# Mutating a nanobody against an archaeal DUF504 protein

The target, a DUF504 domain-containing protein from Archaea: MAELKGKSVRSVINRVLWDHSMSPEDFKAVYADRFEGSCKEFSLADVERIEGSFIILKSGTLIPLHRIRKIYDAKTGETMISR

The starting nanobody, numbered sequentially along its chain: QVQLVESGGGLVQAGDSLRLSCAASGRTSSLQTVAWFRQAPGKEREFVAAILLSEGLTYYADSVRGRFTISKDNAKNTVNLRMNSLKSEDTAIYYCAASNLIIGKGQFRPELFEYWGQGTQVTVSS

Predicted complex (target, then binder):
């Protein structure tokens, strides 16, 4: 997988959330769980807002931006950003 | 600590164009999102268009998409709404609103906006 040069996790999420041509339900984010050795996923369709350095899901879950490892298009398999 | 002032409203005929401006002053450096809302008599305030200041990304309500354009003016702290092909249904008070939040698709609700202008009247006659 190639990491997108010059892009940040925040800017990738912003593009998916605001671009009329993108459907957030097609995109997944992988984040590091607090417990070592595990990762979790959420759909970008579940994001309500970003406040400061936190993603806030519609469920109320808060996910720090720095824990995001990967964002990918689940429809095509394309990785948007990986770190 | 942020003040928003709208201008550019008026009376126009259906099919005309109009340009609204929102001037922001005060402690504006933390603002992320500026949006226009509108309210017709007897109706709830509804979302019109938004711009994400840091990246210039824009989003529109379906009812105005393709007719209205939101943009950040190169003059600092001004956000404009260019309204083309106006219809009588566009008659409303237009409000500029601002938030420190980056807001998700479909989540542009008034309660997420901390700062509001006084509104400017747009009246579209047939």
């Amino acid at each position: 997988m190639a990491e997108l040069k010059g892009k940040s996790v925040r800017s990738v999420i912003n593009r998916v959330l605001w671009d009329h041509s993108m459907s957030p339900e097609d995109f997944k984010a992988v984040y590091a769980d607090r417990f070592e050795g595990s990762c979790k996923e959420f759909s970008l369709a579940d994001v309500e807002r970003i406040e400061g350095s936190f993603i806030i899901l519609k469920s109320g879950t808060l996910i720090p931006l720095h824990r995001i490892r990967k964002i990918y298009d689940a429809k095509t398999g394309e990785t948007m950003i990986s770190r | 600590q942020v003040q928003l002032v709208e201008s550019g409203g008026g009376l126009v005929q259906a099919g005309d164009s109009l340009r609204l401006s929102c001037a922001a002053s005060g402690r504006t450096s933390s603002l992320q999102t500026v949006a226009w809302f509108r309210q017709a008599p007897g109706k709830e305030r509804e979302f019109v268009a938004a711009i994400l200041l840091s990246e210039g990304l824009t989003y529109y309500a379906d009812s105005v998409r393709g007719r209205f354009t939101i943009s950040k003016d190169n003059a600092k702290n001004t956000v404009n709404l260019r309204m083309n092909s106006l219809k009588s249904e566009d008659t409303a008070i237009y409000y500029c609103a601002a938030s420190n939040l980056i807001i998700g698709k479909g989540q542009f609700r008034p309660e997420l906006f901390e700062y509001w202008g006084q509104g400017t009247q747009v009246t579209v006659s047939s």

All structures and mutation effects described here come from computer predictions, not measurements.

## The target's helix and its flanking residues

The first round, L52→P/Y59→H, was predicted to diminish binding sharply. Both original CDR2 residues had rested against target W18, with L52 also touching target N14 and Y59 target H20. The variant could not be placed reliably, though proline may have distorted the loop and histidine offers less surface than tyrosine.

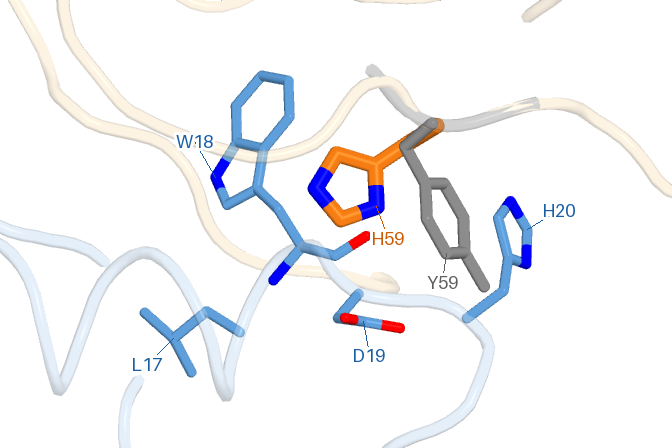
Y59→H overlaid on the earlier pose near target W18 and H20, with the old side chain gray, the new one orange and target residues blue. Throughout, dashed lines are the polar contacts of just the one model drawn; only those that persist from model to model count as bonds in the text.

L52→Y/K105→L/Q107→D also brought a large predicted loss and left the pose uncertain. In CDR3, K105 had hydrogen-bonded to the backbone of target D19 and M22, which a leucine side chain cannot do. Aspartate at 107 would also put negative charge beside target E48.

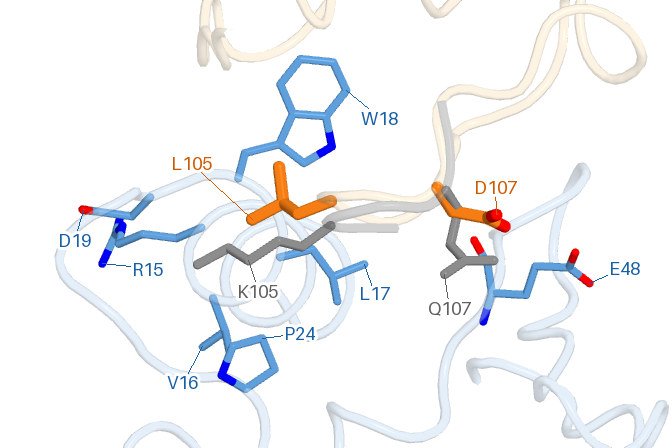
K105→L and Q107→D overlaid on the earlier pose, with target L17, D19, P24 and E48.

Predicted binding fell with L52→D/E55→I/F108→W. D52 gained a hydrogen bond to target N14, while I55 lost one and no longer reached target S11. W108 still touched target W18. Placing a charge against that tryptophan may have been costly, but the mutations were not separated.

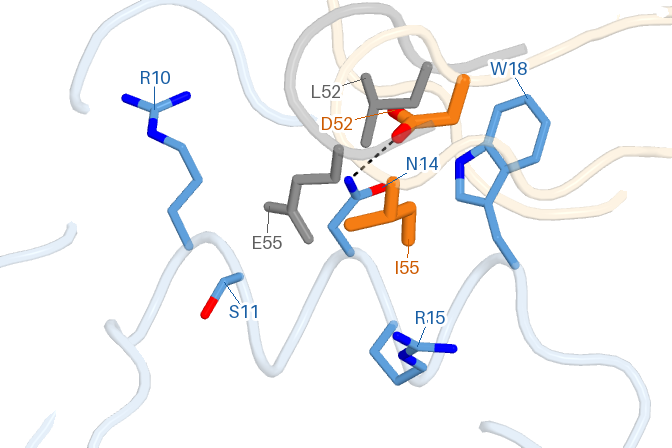
E55→I and L52→D beside target S11, N14 and W18.

L57→V/R109→E was predicted to diminish binding greatly, and no dependable pose emerged. Valine is shorter than the leucine that had spanned target N14 and W18. In CDR3, reversing the charge of R109 would turn its salt bridge with target E48 into a likely repulsion.

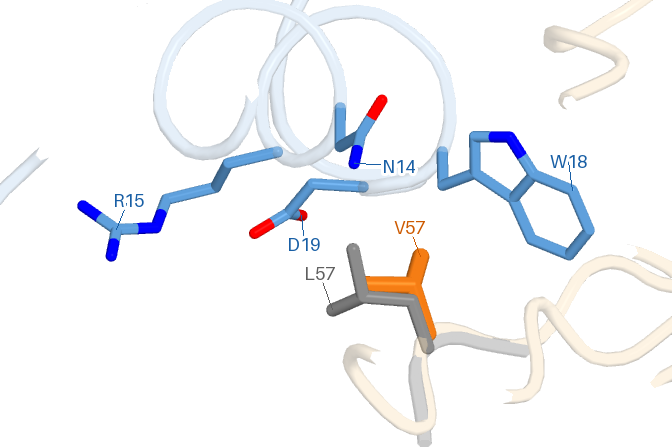
L57→V overlaid on the earlier pose near target N14 and W18.

## Around W18 and the target's strand

T33→V/L101→A/L112→R was predicted to boost binding greatly and became the working design. In CDR1, V33 kept threonine's contact with target W18 but replaced a hydroxyl with a methyl, plausibly suiting the ring better. In CDR3, the smaller A101 still touched target R49 and E51. R112 formed a salt bridge with target E48, where leucine had only grazed target R49. Binder K105 also added hydrogen bonds to the backbone of target V16 and L17. Any of the mutations could have contributed.

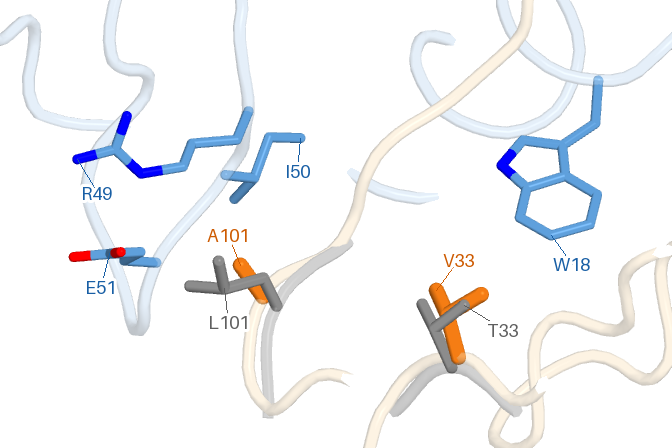
L101→A and T33→V with target W18, R49 and E51.

A steep drop in predicted binding followed L52→I/T58→G/I102→D, whose pose was unresolved. I102 had touched target N14 and hydrogen-bonded backbone to backbone with target I50, a sheltered setting that may not suit a charge. T58 had hardly met the target, but glycine could have loosened CDR2.

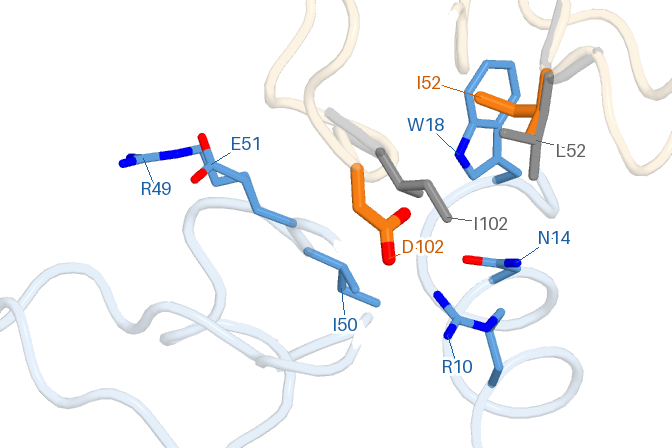
I102→D and L52→I overlaid on the earlier pose near target N14, W18 and I50.

With F108→I/R112→I, binding was predicted to diminish substantially. Neither isoleucine held a stable contact with the target. CDR3 thus gave up both an aromatic partner for target W18 and the salt bridge to target E48.

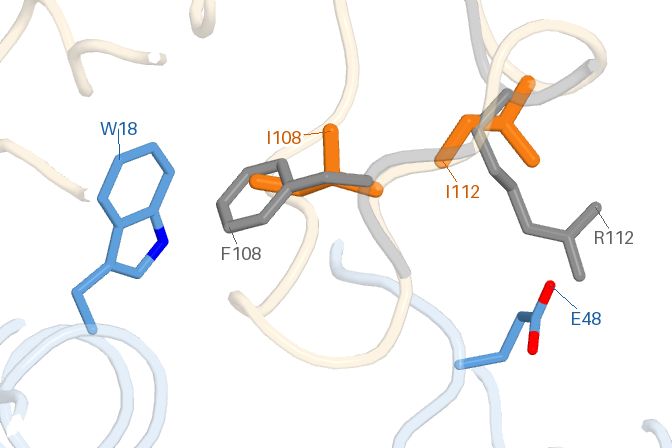
R112→I and F108→I with target W18 and E48.

L57→M/A101→G/K105→E produced a large predicted loss and no trustworthy pose. Binder K105 had donated hydrogen bonds to the backbone of target V16, D19 and M22. Carbonyls at the end of a helix favor a positive charge, so glutamate was probably a poor match, although the other mutations may have mattered too.

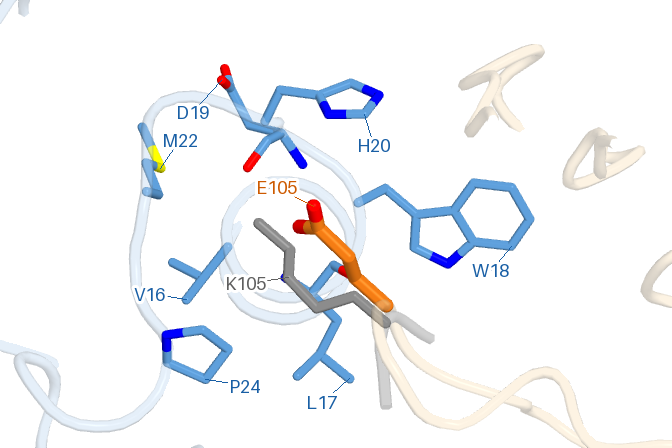
K105→E overlaid on the earlier pose near target V16, D19 and M22.

L57→F/I102→L was predicted to diminish binding markedly. F57 added contact with target R15, but L102 shifted its backbone hydrogen bond from target I50 to E48, and binder A101 lost target R49 and E51. CDR3 appeared to have slipped along the strand, perhaps because leucine lacks the β-branching that favors an extended backbone.

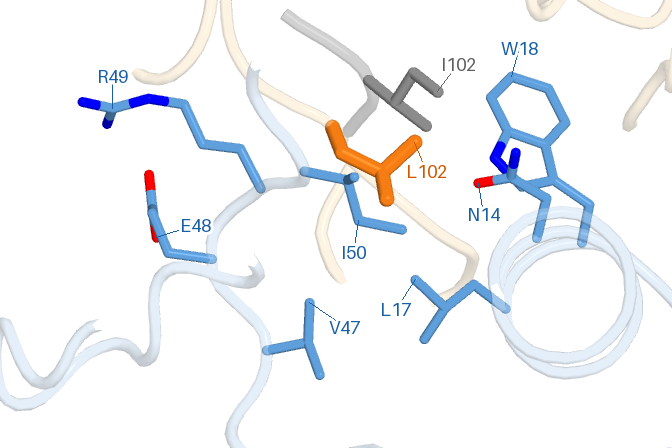
I102→L with target L17, E48, R49 and I50.

For T58→V/I102→K/K105→Y, predicted binding was far weaker and the pose unreliable. The variant put a charge in place of the hydrophobic I102 and a bulky, neutral ring where lysine had reached the target's backbone. Either could have disrupted CDR3.

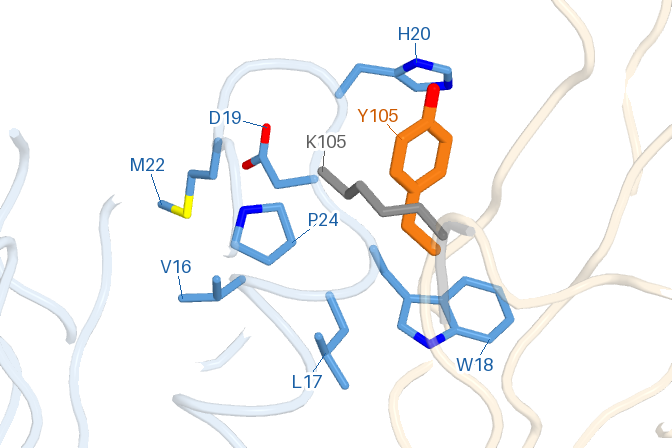
K105→Y overlaid on the earlier pose near target V16, D19, M22 and P24.

## The helix face and the H20 loop

V33→T/E55→D was predicted to diminish binding. T33 still touched target W18, though with a more polar side chain. The shorter D55 kept the hydrogen bond to target N14 but lost glutamate's packing against it and target S11. This round alone could not divide the cost between them.

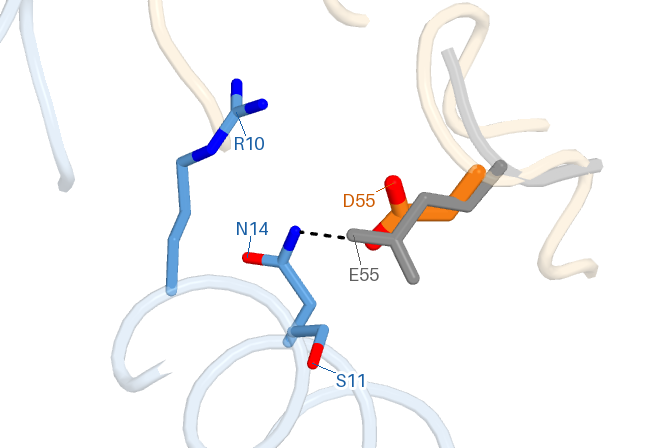
E55→D beside target R10, S11 and N14.

Binding was predicted to fall steeply with L57→R/Y59→G/F108→L. R57 sat near the like charge of target R15, and G59 left target W18 and H20 almost uncovered. Framework residues Y60 and R65 also lost target H20. L108 still reached target W18, but without an aromatic ring.

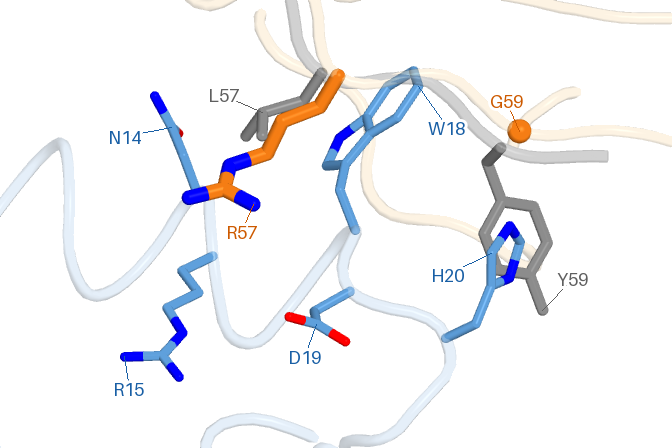
L57→R and Y59→G with target R15, W18 and H20.

L57→I/T58→M/Y59→T likewise caused a large predicted loss. I57 traded target N14 for R15, M58 remained peripheral, and T59 touched target W18 but not H20. As with glycine, the smaller side chain at 59 apparently could not bridge the two target rings.

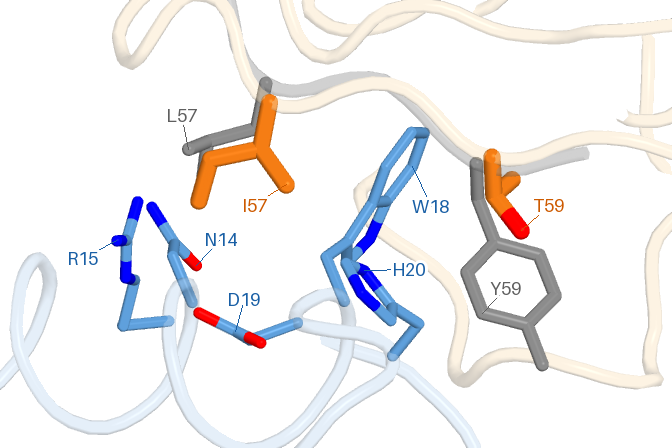
L57→I and Y59→T with target N14, R15, W18 and H20.

K105→M/F108→L was predicted to diminish binding severely. M105 still lay against target L17 and W18 but made none of lysine's hydrogen bonds, while L108 only brushed target W18. A side chain of similar length seemed insufficient at 105 without the amine, though the lost ring at 108 may have shared the cost.

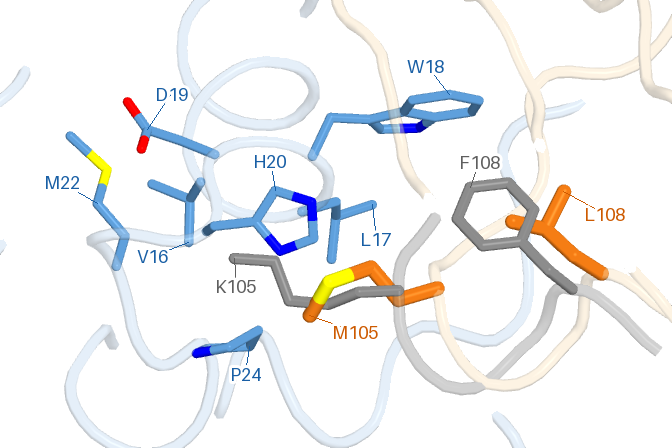
K105→M and F108→L with target L17, W18, D19 and M22.

The conservative set V33→I/L52→I/I103→L lowered predicted binding. I33 and I52 kept their predecessors' contacts, and L103 retained a backbone hydrogen bond to target W18 but lost target R49. Nearby, binder L57 left target W18 and binder K105 lost its bonds to target V16 and L17, suggesting that exact shape mattered here.

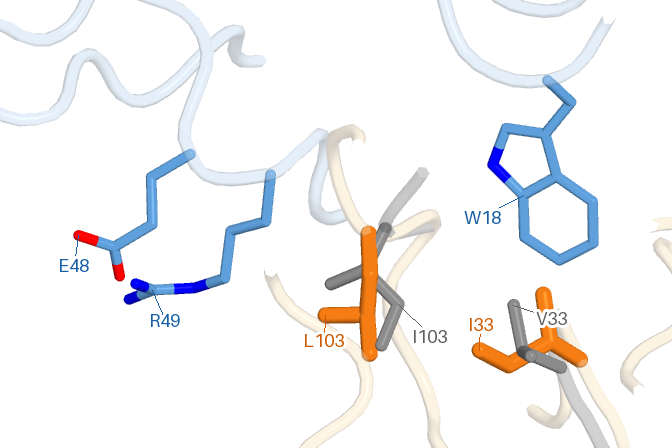
I103→L and V33→I with target W18, E48 and R49.

## N14 and the strand edge

E55→D/R112→L left predicted binding essentially unchanged, and the working design was kept. D55 again hydrogen-bonded to target N14. L112 touched target E48 without a salt bridge, but binder R109 supplied one, possibly compensating. Since E55→D was tolerated here, the loss with V33→T/E55→D more likely came from removing valine.

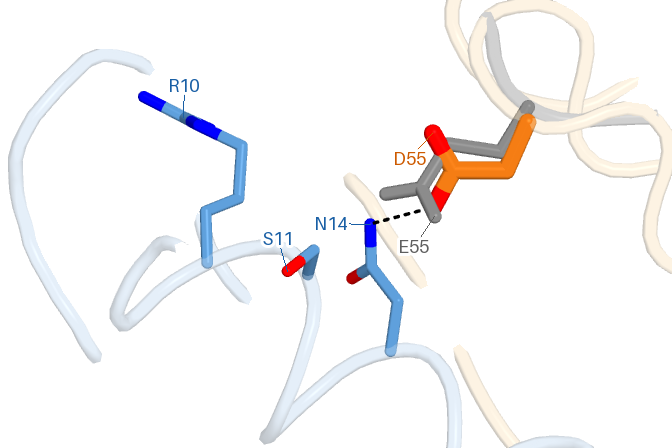
E55→D with target R10, S11 and N14.

L57→F/A101→M was predicted to diminish binding. F57 again added target R15, while binder E55 and I102 lost their packing against target N14, perhaps displaced by the ring. M101 reached the same target residues as alanine, R49 and E51, so its bulk added no new partner.

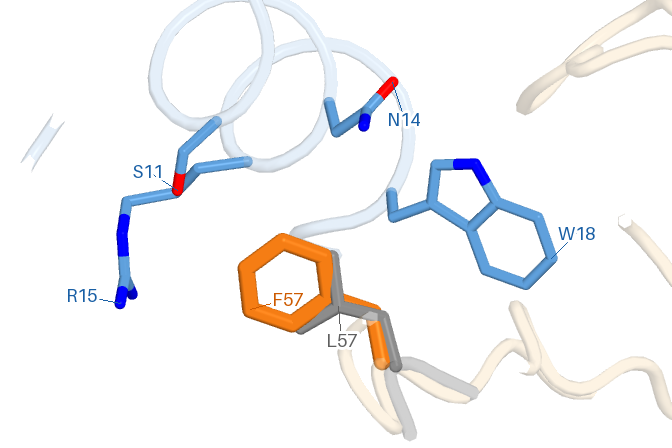
L57→F beside target N14, R15 and W18.

A101→I/I102→T greatly reduced predicted binding. I101 lost target E51, and T102 kept the backbone bond to target I50 but no longer touched target N14. Binder Q107 and R112 also lost packing against target E48. Branching alone may not suffice at 102, or the larger residue at 101 may have pushed CDR3 away.

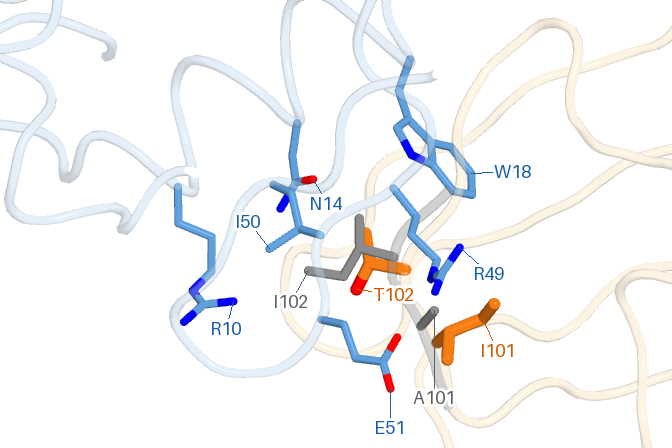
I102→T and A101→I with target N14, R49, I50 and E51.

E55→D/G104→P was predicted to boost binding and was carried into the working design. D55 touched and hydrogen-bonded to target N14. Where glycine had only skimmed target L17 and W18, P104 nestled against target L17, V47 and E48, and binder R112 gained a hydrogen bond to the target E48 backbone. Proline may have filled a hydrophobic gap and stiffened CDR3. E55→D had accompanied no gain earlier, so proline was the likelier cause, though it was never tested alone.

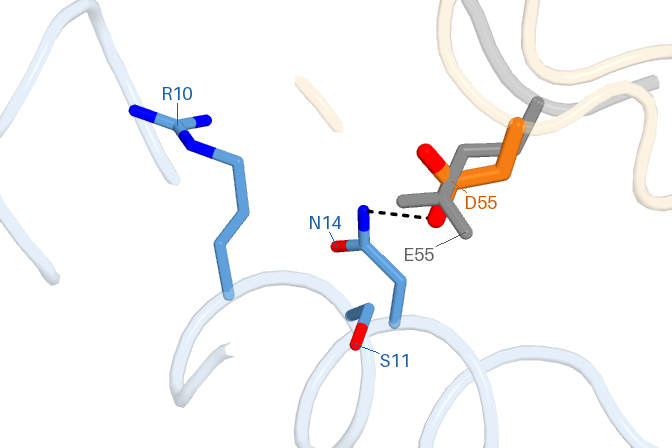
E55→D shown against target R10, S11 and N14.

## The complete interface

The best design carried T33→V/E55→D/L101→A/G104→P/L112→R. It had a confidently modelled interface and was predicted to bind far better than the starting nanobody.

Its sequence: QVQLVESGGGLVQAGDSLRLSCAASGRTSSLQVVAWFRQAPGKEREFVAAILLSDGLTYYADSVRGRFTISKDNAKNTVNLRMNSLKSEDTAIYYCAASNAIIPKGQFRPERFEYWGQGTQVTVSS

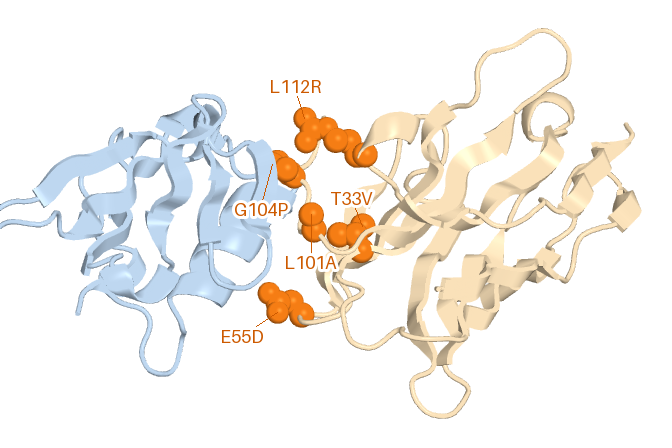
The final complex, with the target pale blue, the binder pale orange and side chains that differ from the start as orange spheres.

Because mutations always came in groups, individual preferences remain inferences. The predictions favored surrounding target W18 with closely fitted hydrophobic side chains: binder V33, A50, L52 and L57, with aromatic Y59 and F108. Y59 and framework R65 also covered target H20, while a short acid at binder position 55 sufficed to hydrogen-bond to target N14.

At the end of the target's helix, the predictions favored binder K105, its amine reaching the backbone of target D19 and M22. Along the strand, they favored a small residue at binder 101, isoleucine at 102 pairing with target I50, proline at 104 against target L17 and V47, and an arginine near target E48.

The predictions disfavored replacing binder K105 or I102, removing the rings at 59 or 108, and reshaping L52 or L57, even conservatively. They also argued against an acid near target E48 or a base near target R15.